# Side-chain swaps in a nanobody against an Alveolata protein

The target was a 3-hydroxyacyl-CoA dehydrogenase C-terminal domain-containing protein from Alveolata.

Target sequence: MGKTCSTSRDTPGFIANRILMPYINEAIFALYENVGTAEDIDKTMKLGTNVPMGPLTLADFVGLDTCLAIMNVLHNDLGDSKYRPCPLLVNYVNAGFLGRKSGRGFYEY

Starting nanobody, numbered sequentially rather than by an antibody scheme: QVQLQESGGGLVQAGGSLRLSCAASGSISSNLAMTWYRQAPGKQREWVATMLNGIIFIYASSVEGRFTLSRDNAKNTVYLQMNSLKPEDTAVYYCNLYQQDVEYWGQGTQVTVSS

Co-folded model of the target and the binder:
Amino acid sequence: MGKTCSTSRDTPGFIANRILMPYINEAIFALYENVGTAEDIDKTMKLGTNVPMGPLTLADFVGLDTCLAIMNVLHNDLGDSKYRPCPLLVNYVNAGFLGRKSGRGFYEY
Amino acid sequence: QVQLQESGGGLVQAGGSLRLSCAASGSISSNLAMTWYRQAPGKQREWVATMLNGIIFIYASSVEGRFTLSRDNAKNTVYLQMNSLKPEDTAVYYCNLYQQDVEYWGQGTQVTVSS
């Protein structure tokens, strides 16, 4: 049986998605749990890490449906509840708030 | 003022390769994000890949392992190397630059992948 499955595990993109998508999901949990506003969360992360955008802005750039799909893949493949998509992310996608492409995500565009 | 120019699109057979360029001119910050989006006829614009500061690269699942972002340090130019192209990669590809809370868009370059 061929075990040469098509996989992106050996690329920098897989590593970044493996770490960065859970990071985005945690930022959404912070919003969901009222730790701060979207603006507060993004500002804090921008200042602390010298990046061009915070995680909630990045989620809107990527697309919330895309973020949800990636989190579902990670949750399913890794089998650990720490990768579950935040309920707020699920609710936003179901409401049609998909980020920049829909005119609204965590921000209005 | 920032302006973006995409280039490198064209017609290619399935399994082939193309290299897209996004050249930025004007006042370019060292703290920026460059994103490729694509849009096929009749579909919503789809995120393809983002580069943060030339250091972090993230890709859509549909292109991961086939597409690679890179930056020329001497130029304000980002490249998207597209390998193992499939007909479903056919779209207009748009470059987006985000800096200082402002985003800029290019005009797009057509990629057509024939079977």

All structures and binding outcomes here were predicted by computer, and none was measured.

## L32P and E103D

This mutant was predicted to bind worse than the start. In CDR3, the shorter Asp103 kept the salt bridge to target Arg100 but gave up glutamate's packing against it. In CDR1, Pro32 lost a light contact with target Pro52, and binder Asn31 stopped packing there too. Proline may have distorted the loop, though neither swap was tested alone.

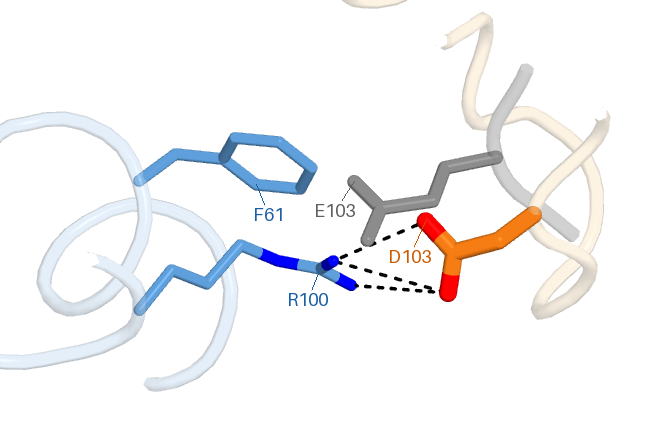
E103D is shown with the old side chain in gray, the new in orange, and target Phe61 and Arg100 in blue. Only one of the repeated predictions is pictured each time, with dashes for its possible hydrogen bonds; a bond that most other predictions lack is treated as absent in the text.

## N31Y, A33F and F57M

These swaps were predicted to destabilize the complex greatly, and no reliable binding position emerged. Binder Asn31 and Ala33 had rested against target Pro52, while Phe57 in CDR2 had grazed target Gly13 and Ala16. Two new aromatic rings in CDR1 may have crowded the target's loop.

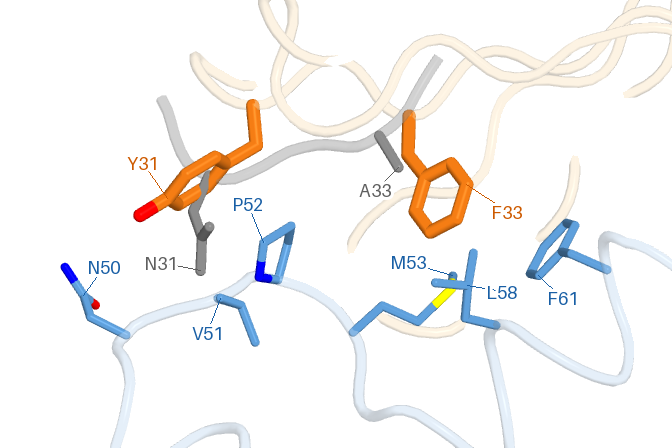
N31Y and A33F appear with target Asn50, Val51, Pro52 and Met53.

## L32K and F57I

This pair was predicted to be harmless but no improvement, so the start remained the running best. Lys32 brushed target Pro52 as leucine had, and Ile57 stayed in light contact around target Gly13. Binder Gln44 gained packing against target Lys101. Both swapped positions seemed peripheral.

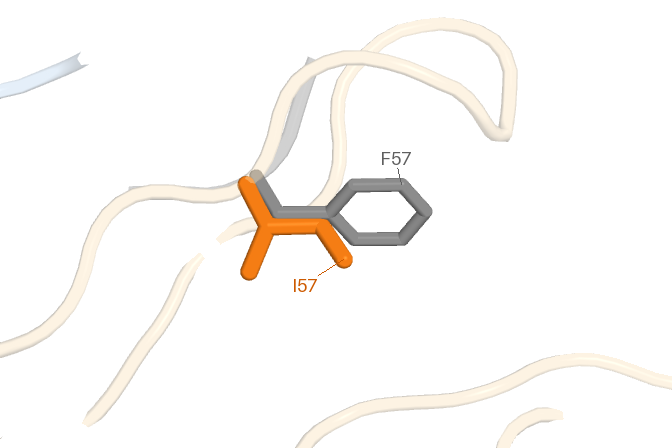
F57I is shown with no target residue near enough to draw.

## A33K and N96I

The modelled interaction got much weaker, and the nanobody could not be placed with confidence. Ala33 had sat against target Pro52, and Asn96 in CDR3 had skimmed target Phe61. A long, charged lysine probably suited that nonpolar patch poorly, although Ile96 may have contributed.

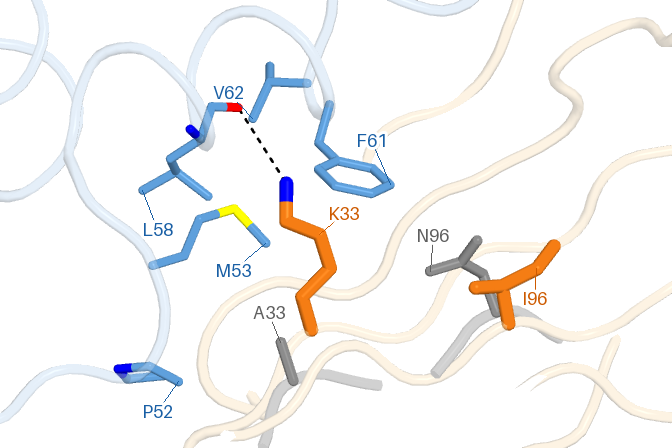
A33K and N96I appear with target Pro52, Met53, Leu58 and Phe61.

## T35N, L52D and Y98W

This mutant was expected to hurt binding badly and had no dependable docked structure. Tyr98 in CDR3 had packed against target Pro52, Met53 and Phe61, with binder Thr35 and Leu52 at the edge of that hydrophobic surface. Burying aspartate's charge or accommodating tryptophan's larger ring could each have been costly.

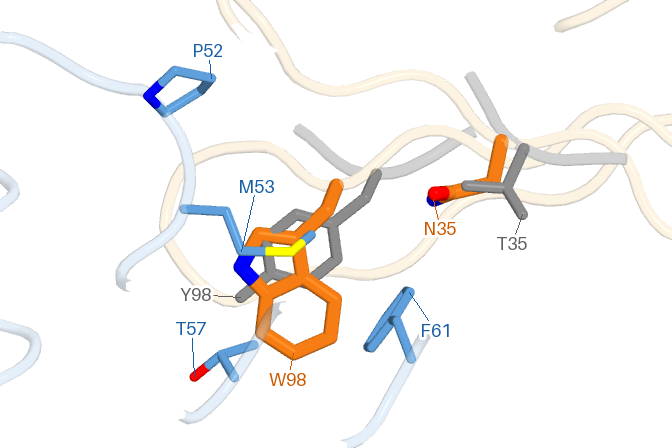
Y98W and T35N appear with target Pro52, Met53, Thr57 and Phe61.

## I56Y, Y59M and E103T

Predicted binding was far worse, with an arrangement too uncertain to read. Threonine could not replace the charge that Glu103 had paired with target Arg100. In CDR2, the swaps also removed the ring lying against target Gly13 and added bulk where Ile56 had grazed target Leu20. Any of these might have mattered.

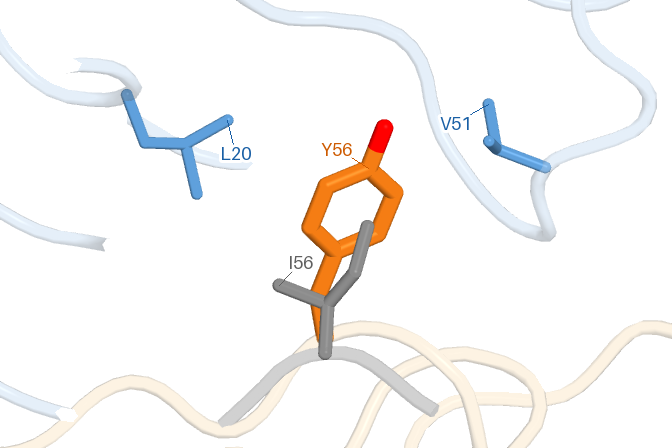
I56Y is overlaid on the earlier design's pose beside target Leu20 and Val51.

## L32S and D101W

These swaps were predicted to be very harmful, leaving no trustworthy pose. Leu32 had made only slight contact with target Pro52, whereas Asp101 in CDR3 had formed a salt bridge with target Lys46. Trading that charge for a bulky ring seemed the likelier cause.

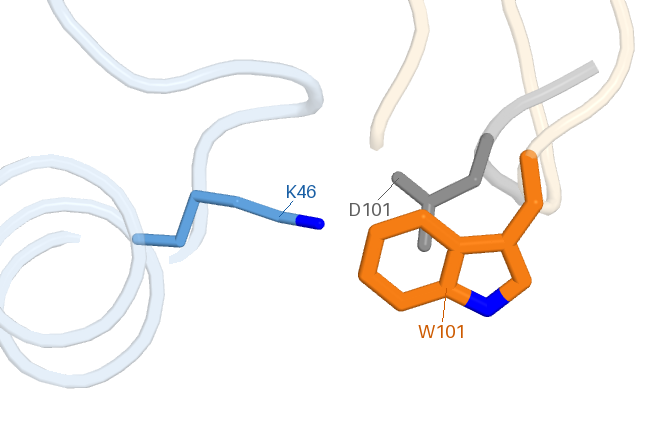
D101W is overlaid on the earlier design's pose beside target Lys46.

## Y59E and Y98I

Replacing both tyrosines weakened the modelled interaction. Glu59 kept the hydrogen bond to target Asn17, which used the binder's backbone, but lost the packing against target Gly13. Ile98 still reached target Met53 and Phe61 but no longer Pro52. The rings apparently covered surface that these replacements could not.

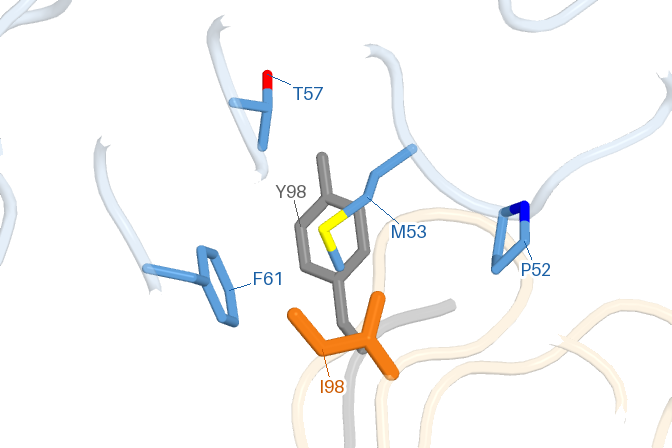
Y98I appears with target Pro52, Met53, Thr57 and Phe61.

## F57V and Y59H

This CDR2 mutant was predicted to bind better and became the running best. His59 preserved the backbone hydrogen bond to target Asn17 and packed against both Gly13 and Asn17. Val57 made only light contacts, while the binder's framework Trp47 gained target Met21. A compact polar ring may have suited the asparagine's surroundings, but the credit belonged to the pair.

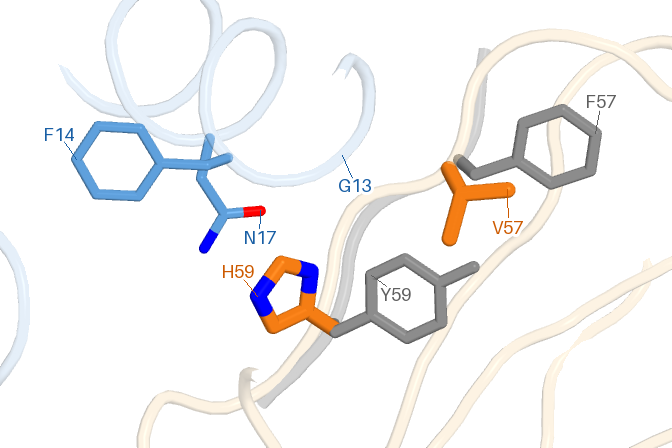
Y59H and F57V appear with target Gly13, Phe14 and Asn17.

## L32I and E103D

Against the new running best, predicted binding was essentially unchanged, and the pair was not kept. Ile32 grazed target Pro52 like leucine. Asp103 held the salt bridge to target Arg100 but lost packing against it and Phe61. Elsewhere, binder Asn96 gained target Phe61 while binder Trp47 lost target Met21, so gains and losses may have balanced.

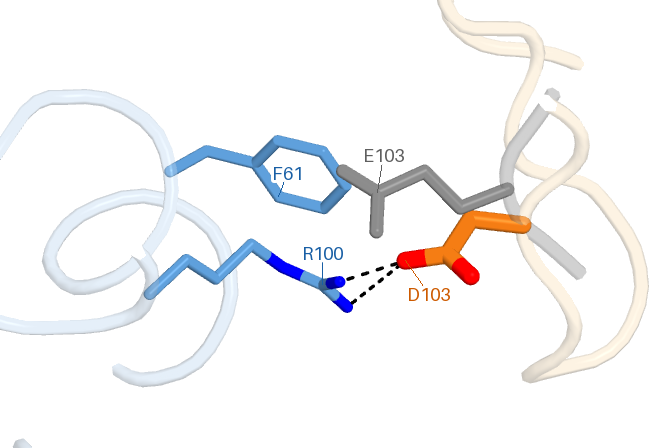
E103D appears beside target Phe61 and Arg100.

## V57I and E103D

Together these were predicted to destabilize the complex. Asp103 again kept only its salt bridge, and Ile57 made no consistent contact. The binder also lost Trp47's contact with target Met21, Ile58's with target Ala16, and Asn53's hydrogen bond to the backbone of target Asn50. Both new residues had been tolerated in other mutants, suggesting a context-dependent shift.

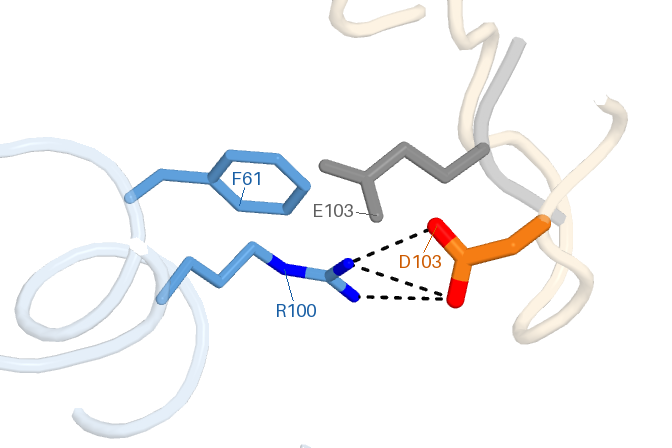
E103D is drawn with target Phe61 and Arg100.

## A33L and N96S

This mutant was predicted to bind much worse. Leu33 packed against target Pro52 and Met53 more fully than alanine, but Ser96 lost touch with target Phe61. Binder Asn53's hydrogen bond disappeared, as did packing against target Met21 and Arg100. The larger leucine may have propped the surfaces apart, gaining local contact at a wider cost.

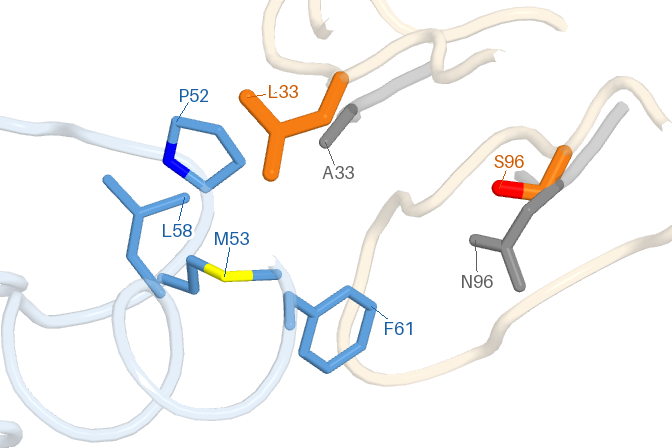
A33L and N96S appear with target Pro52, Met53, Leu58 and Phe61.

## N53I, I58F and H59S

The modelled interaction got far weaker with these CDR2 swaps. Ile53 exchanged the hydrogen bond to target Asn50 for packing against Pro52, and Ser59 retained only its backbone bond. Phe58 reached target Met21 and Val62 but left Asn17. The added hydrophobic contact apparently could not repay the lost polar contact and fit.

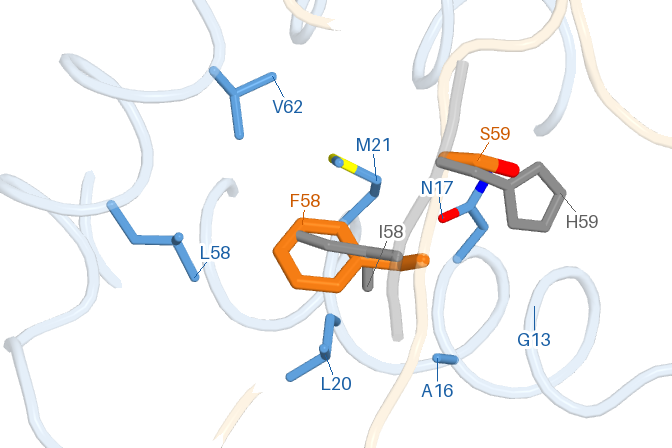
I58F and H59S appear with target Gly13, Asn17, Leu20, Met21 and Val62.

## N31L, N53F and N96V

Making these asparagines hydrophobic was expected to hurt severely, and no convincing pose was found. Phenylalanine had no side-chain group to replace Asn53's hydrogen bond to target Asn50. That was one plausible cause, alongside the changes next to target Pro52 and Phe61.

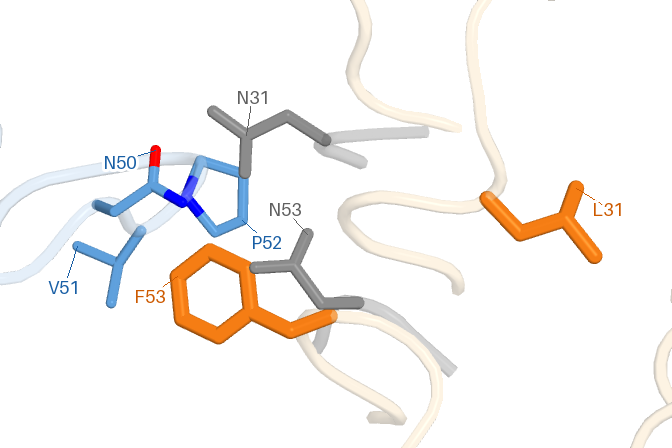
N53F and N31L are overlaid on the earlier design's pose beside target Asn50, Val51 and Pro52.

## L52F and Y98N

This pair was predicted to be strongly destabilizing, leaving the nanobody's placement uncertain. Small, polar asparagine probably could not cover target Met53 and Phe61 as Tyr98 had. Phe52 may also have been too bulky where leucine had lightly met target Leu20 and Pro52.

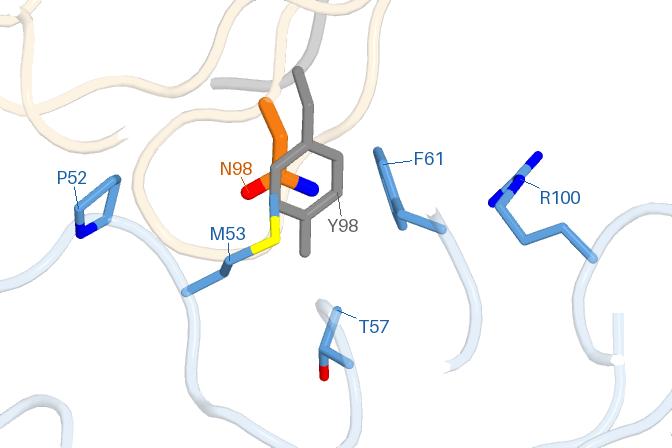
Y98N appears with target Pro52, Met53, Thr57, Phe61 and Arg100.

## N31I, N53S and I58V

Much worse binding was predicted, again without a reliable structure. Ile58 had nestled among target Ala16, Asn17, Leu20 and Leu58, and valine may have underfilled that space. Serine may have been too short to reach target Asn50, while Ile31 altered a residue resting on target Pro52.

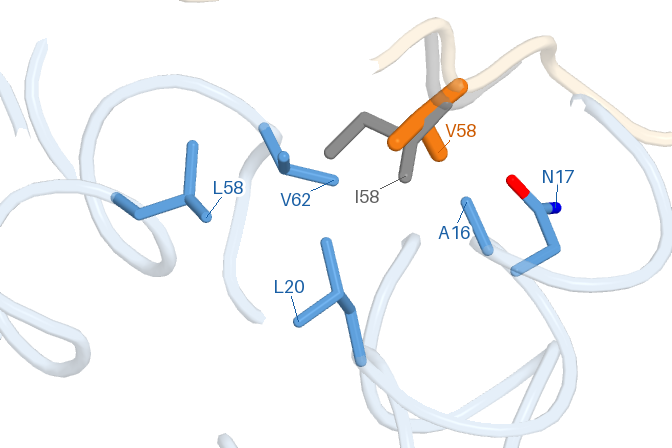
I58V is overlaid on the earlier design's pose among target Ala16, Asn17, Leu20, Leu58 and Val62.

## L32I and M34V

These CDR1 swaps were predicted to be helpful and joined F57V and Y59H in the running best. The contacts did not explain why: Ile32 still only brushed target Pro52, and neither Met34 nor Val34 steadily touched the target. The two beta-branched side chains may have influenced the loop's shape.

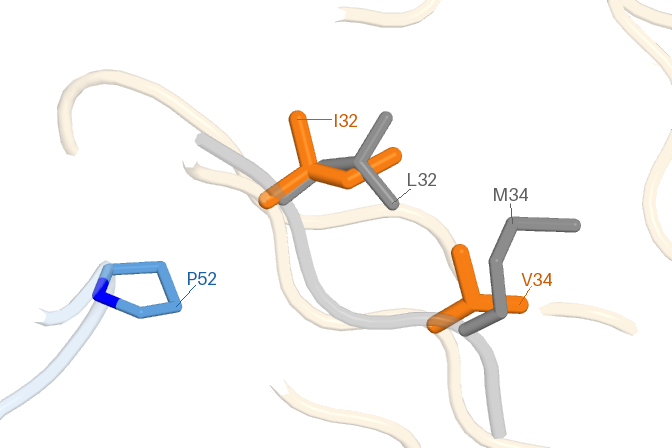
L32I and M34V appear with target Pro52.

## G54E, N96V and E103D

The modelled interaction got stronger, and all three swaps were carried forward. Glu54 made no lasting contact, Val96 skimmed target Phe61, and Asp103 kept its salt bridge while shedding packing. The new contacts came from unchanged binder residues: Thr35 met target Phe61, Thr50 met target Leu58, and Leu52 met target Met53. The nanobody may have settled closer onto this hydrophobic patch, though no single swap could be credited.

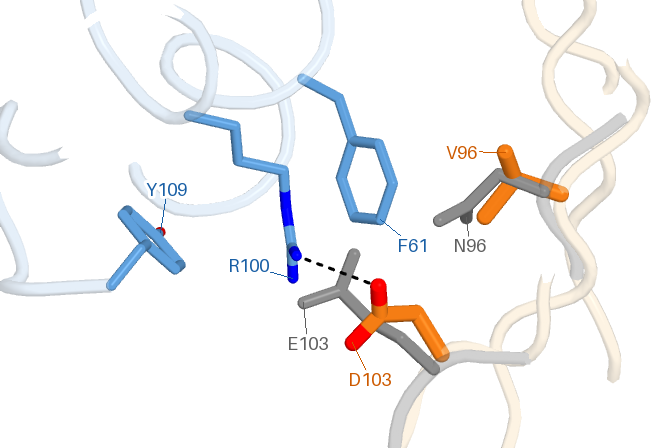
E103D and N96V appear with target Phe61, Arg100 and Tyr109.

## The overall best design

The best design combined L32I, M34V, G54E, F57V, Y59H, N96V and E103D. It was predicted to bind far better than the start, with a confidently modelled interface.

Final sequence: QVQLQESGGGLVQAGGSLRLSCAASGSISSNIAVTWYRQAPGKQREWVATMLNEIIVIHASSVEGRFTLSRDNAKNTVYLQMNSLKPEDTAVYYCVLYQQDVDYWGQGTQVTVSS

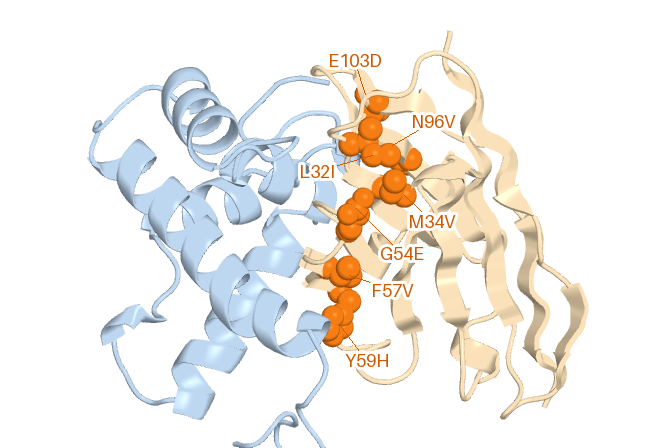
The whole final complex shows the target in pale blue, the binder in pale orange and the changed side chains as orange spheres.

## What this target wants from a binder

The predictions favored snug coverage of target Pro52, Met53, Leu58 and Phe61 by an aromatic Tyr98, a small Ala33, and modestly sized Thr35, Thr50 and Leu52. Binder Ile58 supplied aliphatic packing around target Leu20, with a compact His59 beside it. The framework contributed too: Tyr37 hydrogen-bonded to the backbone of target Phe61, and Trp47 lay against target Val62 and Thr66.

They also favored acidic side chains at binder positions 101 and 103, facing target Lys46 and Arg100. Either glutamate or aspartate made the bridge from position 103. Binder Asn53 appeared worth keeping, since every mutant replacing it fared much worse, although its hydrogen bond was not among the final contacts.

The predictions disfavored mutants that enlarged Ala33, replaced Tyr98 or Ile58, removed either acidic charge, or made Asn31 hydrophobic. Because swaps always came in groups, these remained inferences. The predicted gains came mostly from modest changes at positions with little direct contact, with the central packing residues and both salt bridges preserved.